# Side-chain changes in an antibody against CheW

The target, chemotaxis protein CheW from Sphingomonadales: MQDLYLIVEVAGQRAALPACYVESVVEVEDIAPVPCAPPHVFGLFALRSRVLTVIDTIAALGEGRSAAGEKQAVIVTVDGHLYGLLVDNVDDVVAIEAAPAQPRALLSPGWVRFSTGVLEHEGQPLLLIDVPAMIAGPLDLAA

The starting binder, an antibody Fv: VH: QITLKESGPTLVKPTQTLTLTCTFSGFSSLSNLHPRSWIRQPPGKALEWLASIKALVVKTYNPSLKSRLTVTKDTSKNQVVLTMTNMDPVDTATYYCARLDLWTFDYWGQGTLVTVSS VL: DIQMTQSPSSLSTSVGDRVTITCRASQDIDNGLAWYQQKPGKAPKLLIYNASTLQSGVASRFSGSGSGTDFTFTISSLQPEDVATYFCQQGLSTPYTFGQGTKLEIK

Predicted starting complex, target first:
């Protein structure tokens, strides 16, 4: 069954989020840092009096860290909890009927961990983001 | 110009099924992230939320009416459809289509009065 | 279900007067409350969300306050065009529920 996808750019890569997770797209600023948070956690943000965890998607992918300042975030709900996924850009919401293809030729380790397939839209590939995995993060096992 | 418009029958007999259509226009494609919702108001009474649909598949229903309600969305026609079975005179109300954004209803249709009588 | 109770059920007052309407939630909803205006024969109009934030395009004479279970809606100086029914709505959890409304009239 087809559904809607939000097209975004993360760490220079065009990607898609299943719209069923998505509550809104907002601009975020003044994100409160969290001491001792996992590396992929950027901080906390108050959205209409609800506090949500902001995920540094660039850090989750192992591609660096998001810069300070104003950012776009995709607000998602997973298991009844709100999160903000930082994105570089938000494009459009589209309906895609085709099933995701096998994704993993030449993907970086971060994208292998955090994608579930490849969708095609207007001749361009979109990595399908594994939203729950991105929120859980790239935690290494304790050595 | 952003609009929502309800359409469907204004008179229904008891036990019949009501089908209402909400047509929306002027919204950006990003607005499709925000649930479309059905809310009714019996004459002189409080508003009652009935159902919401996010994307094509995430549907939430007022538990008191869940067994009687079905909501679907057709993105190609910019339409949301509500079906309510086994109508009764107590279901006489104005039925509104509205957009739910971050837990509030920020855009409303004009409403359509549905009268249920024999 | 979270019940929303408004007081008073109706109110008659004069142009220029300060109007106060209260809303009580049956359980803590933090500040997940909205206020709506509904004129006769018309759809509701969102005035205030997050208990105190004014919706864009809404006159500054309208305001809201409160958190938890007790909320207040205020019109600082009543205007003739403010004749309407006003009601609150909680957005914390489904089913989303509305107050029964307060009918405001001018003497």
């Amino acid at each position: 069954m087809q559904d809607l996808y939000l097209i975004v750019e993360v760490a220079g890569q065009r990607a898609a989020l299943p719209a069923c997770y998505v509550e809104s797209v907002v601009e975020v600023e003044d994100i409160a840092p969290v001491p001792c948070a996992p590396p992929h956690v950027f901080g906390l943000f108050a959205l209409r009096s609800r506090v949500l965890t902001v995920i540094d998607t660039i850090a989750a992918l192992g591609e660096g860290r998001s810069a300070a300042g104003e950012k776009q975030a995709v607000i998602v709900t997973v298991d009844g909890h709100l999160y903000g996924l930082l994105v570089d850009n938000v494009d459009d919401v589209v309906a895609i009927e085709a099933a995701p293809a096998q994704p993993r030729a030449l993907l970086s380790p971060g994208w292998v961990r955090f994608s579930t397939g490849v969708l095609e839209h207007e001749g361009q590939p979109l990595l399908l983001i594994d939203v729950p995995a991105m929120i859980a993060g790239p935690l290494d096992l304790a050595a | 110009q952003i609009t929502l418009k309800e359409s469907g029958p204004t008179l229904v007999k008891p036990t019949q099924t009501l089908t209402l259509t909400c047509t929306f226009s002027g919204f950006s494609s990003l607005s499709n992230l925000h649930p479309r919702s059905w809310i009714r108001q019996p004459p002189g009474k409080a508003l009652e939320w009935l159902a919401s649909i996010k994307a094509l598949v995430v549907k939430t229903y007022n538990p008191s009416l869940k067994s009687r309600l079905t909501v679907t969305k057709d993105t190609s026609k910019n339409q949301v459809v509500l079906t309510m079975t086994n109508m009764d005179p107590v279901d006489t109300a104005t039925y509104y289509c509205a957009r739910l954004d971050l837990w509030t209803f920020d855009y409303w249709g004009q409403g359509t009065l549905v009268t249920v009588s024999s | 279900d979270i019940q929303m109770t408004q007081s008073p059920s109706s109110l008659s007052t004069s142009v220029g007067d300060r109007v106060t309407i209260t809303c009580r939630a049956s359980q803590d909803i933090d500040n997940g409350l909205a206020w709506y205006q509904q004129k006769p024969g018309k759809a509701p109009k969102l005035l205030i969300y997050n208990a105190s934030t004014l919706q864009s395009g809404v006159a500054s004479r309208f305001s809201g306050s409160g958190s938890g279970t007790d909320f207040t809606f205020t019109i600082s100086s009543l205007q003739p065009e403010d004749v309407a029914t006003y009601f609150c709505q909680q957005g914390l959890s489904t089913p989303y529920t509305f107050g029964q409304g307060t009918k405001l009239e001018i003497k």

The site on CheW includes a basic loop (Arg48, Ser49, Arg50), a short helix (Ala19 to Tyr21), and strands that mix nonpolar residues (Leu4, Leu6, Leu82, Val90, Val93) with acidic ones (Asp3, Glu23, Asp92).

Binder residues are marked VH or VL, and unmarked residues belong to CheW. Numbering is sequential along each chain. All structures and binding outcomes here come from computation rather than measurement.

## Round 1: VL Asn50→Asp

VL Asn50, in CDR-L2, rests against Arg48. Is the aspartate variant predicted to bind more tightly than the starting design?

Yes, it is, and it becomes the running best. The aspartate still lies against Arg48, and its negative charge probably suits the basic loop. Elsewhere, VH Leu56 gains contact with Asp3 and Leu4.

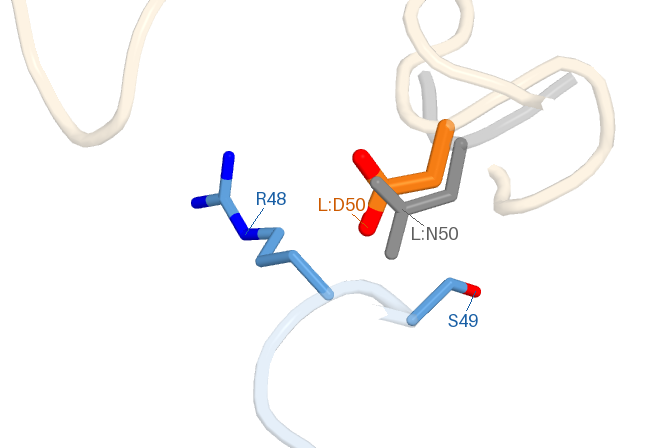
VL Asn50→Asp beside Arg48 and Ser49, with the old side chain gray, the new one orange and target residues blue. The close-ups each come from a single predicted structure, whose polar contacts are dashed; the discussion ignores those that don't recur across predictions.

## Round 2: VH Ala55→Leu

VH Ala55, in CDR-H2, touches Leu4 and Ala19. Is the leucine variant a weaker or stronger partner for CheW?

Far weaker, the prediction suggests, so alanine stays. No reliable bound structure emerges, but the space beside the helix may be too tight for a bulky, branched side chain.

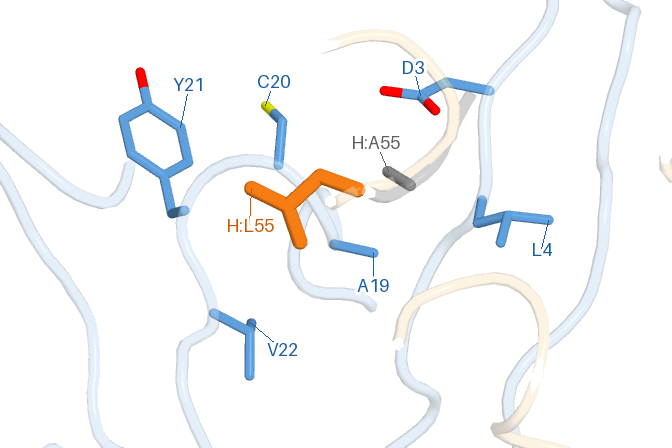
VH Ala55→Leu, laid onto the earlier design's pose, near Leu4, Ala19 and Cys20.

## Round 3: VH Ala55→Met

Methionine offers an unbranched, flexible replacement for the same alanine beside Leu4 and Ala19. Would this variant bind less well than the running best?

Yes, much less well in the prediction, and it is dropped. Its placement on CheW is uncertain. Flexibility apparently does not make up for extra size.

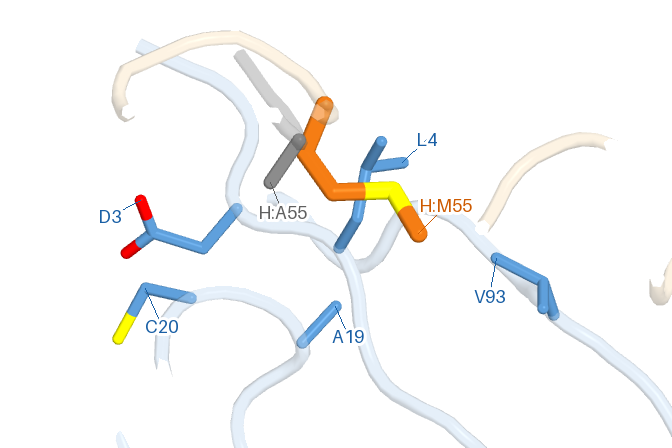
VH Ala55→Met near Leu4, Ala19 and Cys20.

## Round 4: VH Trp103→Gln

VH Trp103, in CDR-H3, lies against Arg50 and Leu82. Does glutamine here strengthen binding?

No, predicted binding gets far weaker, and tryptophan is kept. The variant's contacts cannot be assigned with confidence. A broad aromatic ring can cover both an arginine and a leucine, which a smaller, polar amide probably cannot.

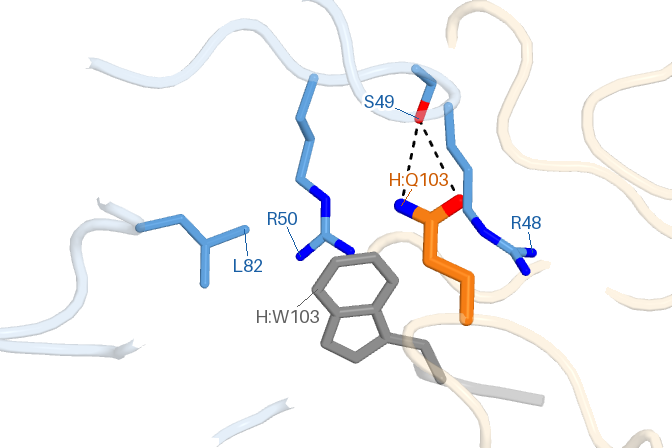
VH Trp103→Gln near Arg50 and Leu82.

## Round 5: VH Ser29→Ile/VH Leu30→Met

In CDR-H1, VH Ser29 hydrogen-bonds to Asp92 and VH Leu30 touches Val90. If we swap in isoleucine and methionine, does the binder hold on any differently?

Yes, its computed hold is much poorer, and neither change is kept. There is no dependable pose to inspect. Isoleucine lacks serine's hydrogen-bonding hydroxyl, a plausible cost, but either change could be responsible.

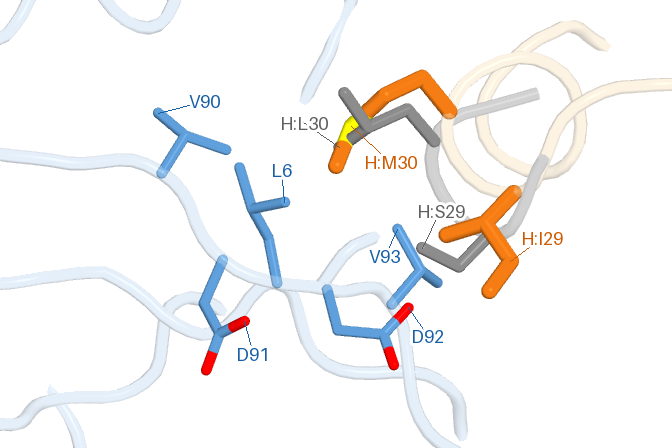
VH Ser29→Ile/VH Leu30→Met near Leu6, Val90 and Asp92.

## Round 6: VH Val57→Met/VH Leu102→Phe

VH Val57, in CDR-H2, touches Asp3, while VH Leu102, in CDR-H3, meets Leu47 and Arg48. With methionine and phenylalanine in their places, does the variant bind more tightly than the running best?

No; predicted binding is far weaker, and both changes are discarded. The modelling settles on no convincing complex. Either larger side chain might crowd the interface.

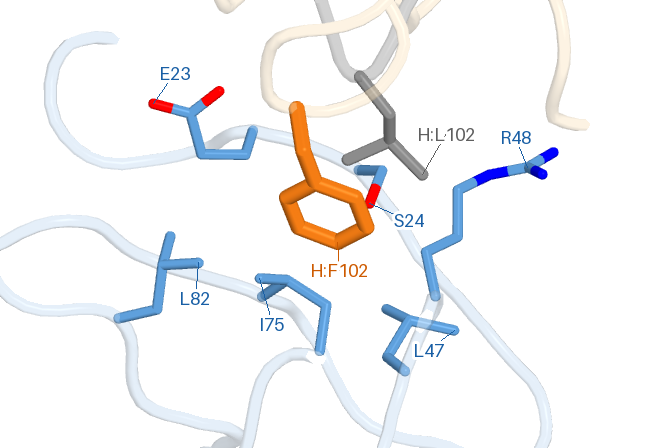
VH Leu102→Phe near Glu23, Leu47 and Arg48.

## Round 7: VH Val57→Thr/VL Gly32→Gln

VH Val57 sits against Asp3, and VL Gly32, in CDR-L1, has no consistent contact with CheW. Do threonine and glutamine make a weaker or stronger partner?

Stronger, by prediction, and both enter the running best. Threonine, close to valine in size, stays against Asp3 and adds a hydrogen bond to it. Glutamine lies along Arg50, hydrogen-bonding to that residue and to the Arg48 backbone. Both plausibly help by pairing polar groups, though their shares are unknown.

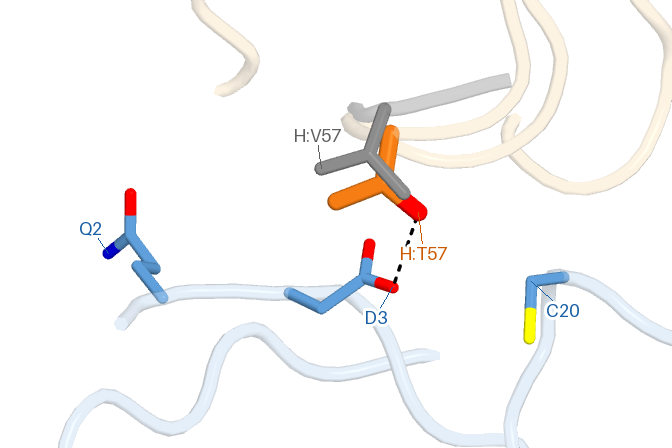
VH Val57→Thr near Gln2, Asp3 and Cys20.

## Round 8: VH His34→Pro

VH His34, in CDR-H1, only grazes Glu23 and Ser24. Would the proline variant bind less well than the running best?

No, it is predicted to bind about as well, and histidine stays. Proline makes no lasting contact with CheW, which suggests that the histidine's light touch contributes little.

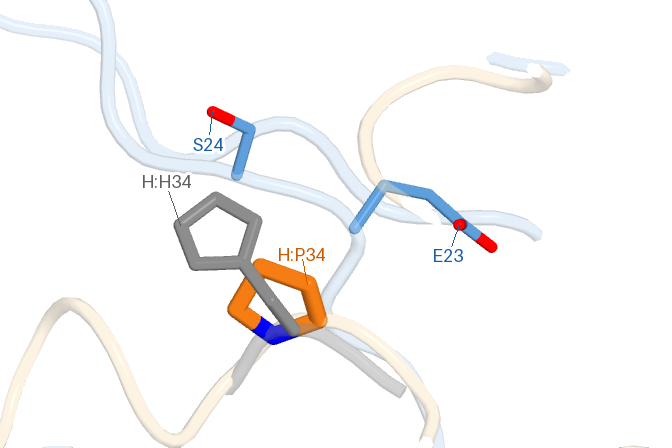
VH His34→Pro near Glu23 and Ser24.

## Round 9: VH Leu30→Phe/VH Thr104→Glu

VH Leu30 now rests on Asp92, and VH Thr104, in CDR-H3, just brushes Arg48. Do phenylalanine and glutamate strengthen binding?

Yes, computed binding strengthens, and both are carried forward. The aromatic ring spreads across Leu6, Val90, Asp92 and Val93, while glutamate forms a salt bridge with Arg48. Fuller nonpolar coverage and charge pairing could each help; this round cannot separate them.

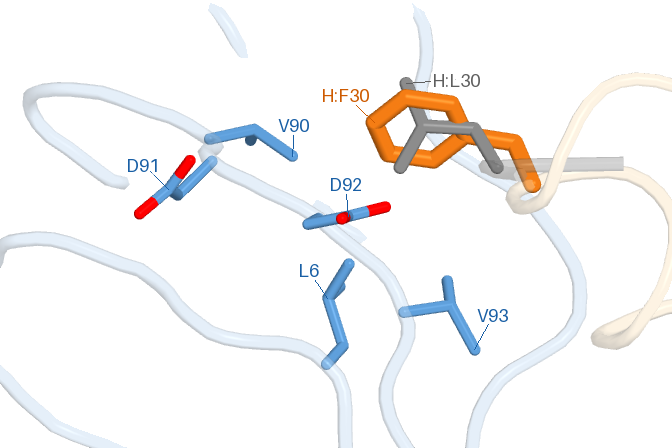
VH Leu30→Phe near Leu6, Val90, Asp92 and Val93.

## Round 10: VH Asp101→His/VH Glu104→Thr

In CDR-H3, VH Asp101 scarcely reaches Arg48, whereas VH Glu104 forms a salt bridge with it. If we swap in histidine and threonine, does the binder hold on any differently?

Yes, its predicted hold loosens, so both acids remain. Histidine only skims Ser24 and Arg48, and threonine hardly meets Arg48. Losing negative charge and the salt bridge probably outweighs the hydrogen bonds that other binder residues gain with the basic loop.

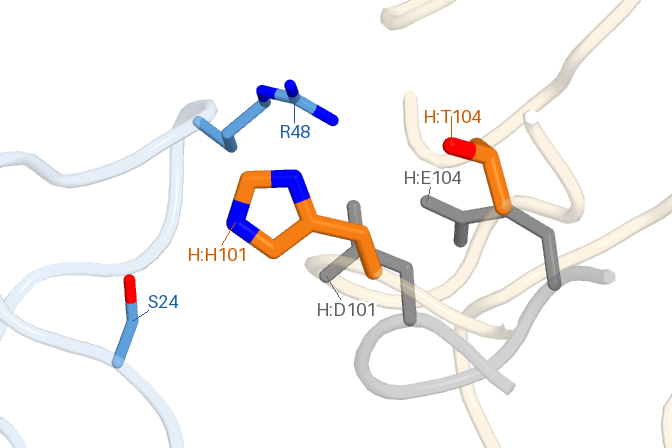
VH Asp101→His/VH Glu104→Thr near Ser24 and Arg48.

## Round 11: VH Phe30→Leu/VL Asp50→Asn

VH Phe30 covers Leu6, Val90, Asp92 and Val93, and VL Asp50 by now forms salt bridges with Arg48 and Arg50. With leucine and asparagine restored, does the variant bind more tightly than the running best?

No; modelled binding is much weaker, and the running best stands. Leucine reaches only Asp92, and asparagine touches Arg48 without the salt bridges. Either loss could matter.

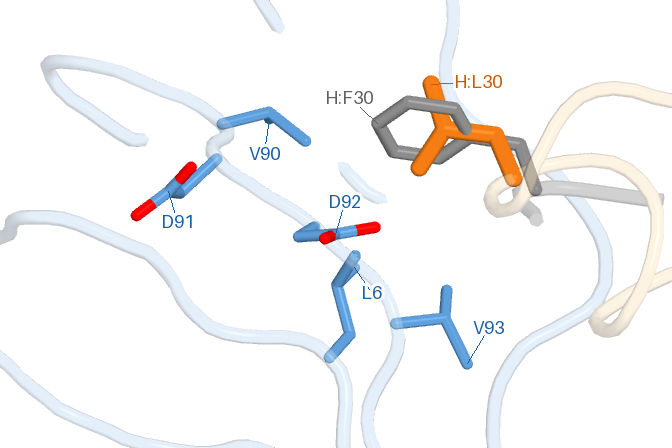
VH Phe30→Leu near Leu6, Val90, Asp92 and Val93.

## Round 12: VL Asp50→Asn

Here only VL Asp50, paired with Arg48 and Arg50, is changed. Is the asparagine variant a weaker or stronger partner?

Far weaker, it appears from the prediction, so aspartate stays. Asparagine still touches Arg48 and hydrogen-bonds to its backbone, but the salt bridges are gone. Since the two side chains are nearly the same shape, charge is the likely difference.

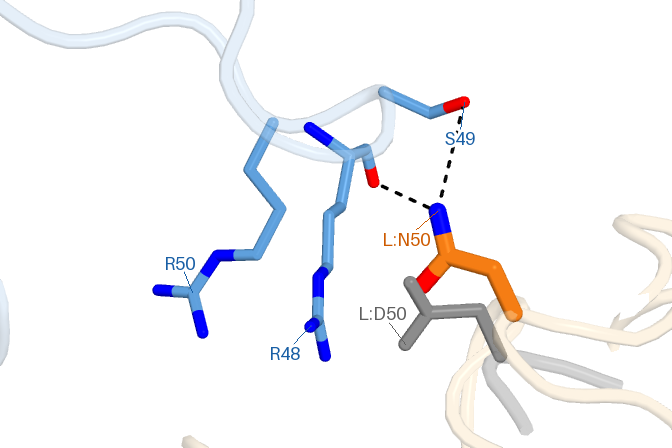
VL Asp50→Asn near Arg48, Ser49 and Arg50.

## Round 13: VH Ala55→Gln

VH Ala55 now nestles against Ala19 and Cys20. Would the glutamine variant bind less well than the running best?

Yes, it is expected to bind far less well, and it is set aside. Glutamine touches Leu4 as well as Ala19 and Cys20, but VH Leu56 loses Leu4, and both the VH Leu56 backbone and VH Thr57 lose their hydrogen bonds to Asp3. As with leucine and methionine, bulk seems to be the problem, here perhaps pushing the neighbouring residues away from CheW.

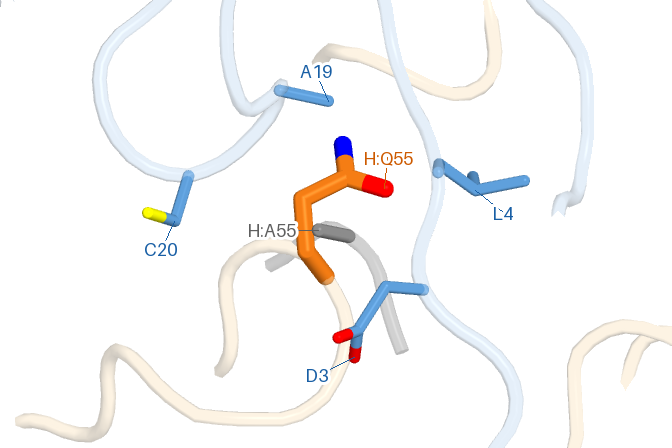
VH Ala55→Gln near Asp3, Leu4, Ala19 and Cys20.

## Round 14: VH Glu104→Thr

VH Glu104 pairs with Arg48. Does threonine here, with no other change, strengthen binding?

No, predicted binding falls sharply, and glutamate is retained. The shorter, neutral threonine makes only glancing contact with Arg48. This supports a role for the salt bridge in the gain of round 9.

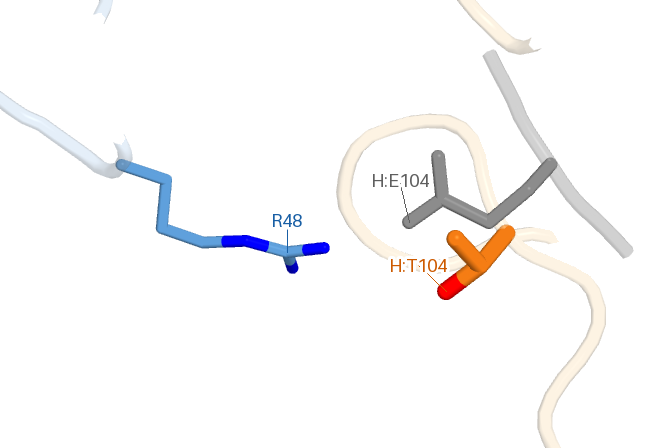
VH Glu104→Thr beside Arg48.

## Round 15: VH Glu104→Thr/VL Asp50→Asn

Both acids form salt bridges with Arg48, and VL Asp50 also pairs with Arg50. If we swap in threonine and asparagine together, does the binder hold on any differently?

Yes, its computed hold is far weaker, and neither change is adopted. No trustworthy bound arrangement is found, but the result agrees with the cost of removing each charge alone.

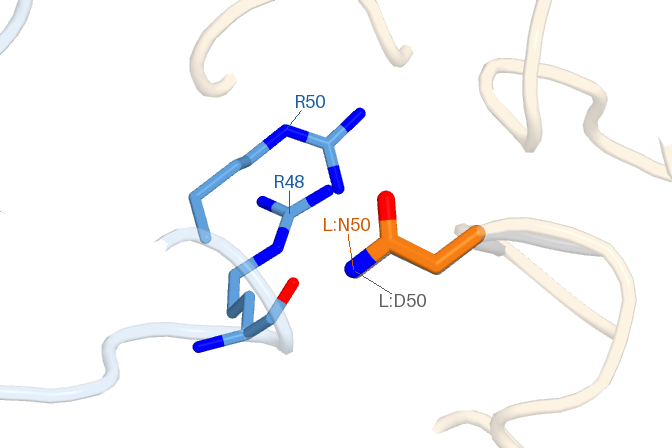
VL Asp50→Asn, with the variant laid onto the earlier design's pose, near Arg48 and Arg50.

## The best design and what CheW wants

The best design is that of round 9, carrying VH Leu30→Phe/VH Val57→Thr/VH Thr104→Glu/VL Gly32→Gln/VL Asn50→Asp. It is predicted to bind far better than the start, and its interface is modelled with confidence.

Its sequence: VH: QITLKESGPTLVKPTQTLTLTCTFSGFSSFSNLHPRSWIRQPPGKALEWLASIKALTVKTYNPSLKSRLTVTKDTSKNQVVLTMTNMDPVDTATYYCARLDLWEFDYWGQGTLVTVSS VL: DIQMTQSPSSLSTSVGDRVTITCRASQDIDNQLAWYQQKPGKAPKLLIYDASTLQSGVASRFSGSGSGTDFTFTISSLQPEDVATYFCQQGLSTPYTFGQGTKLEIK

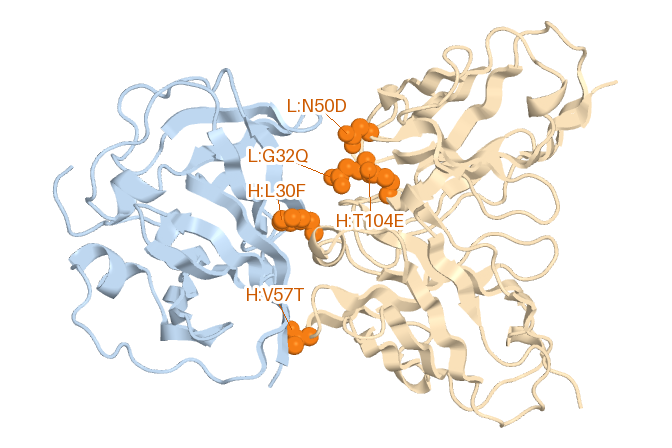
The whole final complex, with CheW pale blue, the binder pale orange and side chains that differ from the start as orange spheres.

The predictions most clearly favor negative charge facing the basic loop: aspartate at VL 50 for Arg48 and Arg50, and glutamate at VH 104 for Arg48. They also favor keeping the large ring of VH Trp103 against Arg50 and Leu82, and the small VH Ala55 against the helix.

With less certainty, because the changes come in pairs, they favor an aromatic side chain at VH 30 over Leu6, Val90 and Val93, hydroxyls at VH 29 and VH 57 for Asp92 and Asp3, glutamine at VL 32 beside Arg50, and leucine at VH 102. They argue against neutralizing either salt-bridging acid, trading the tryptophan for a smaller polar residue, or adding bulk at VH 55.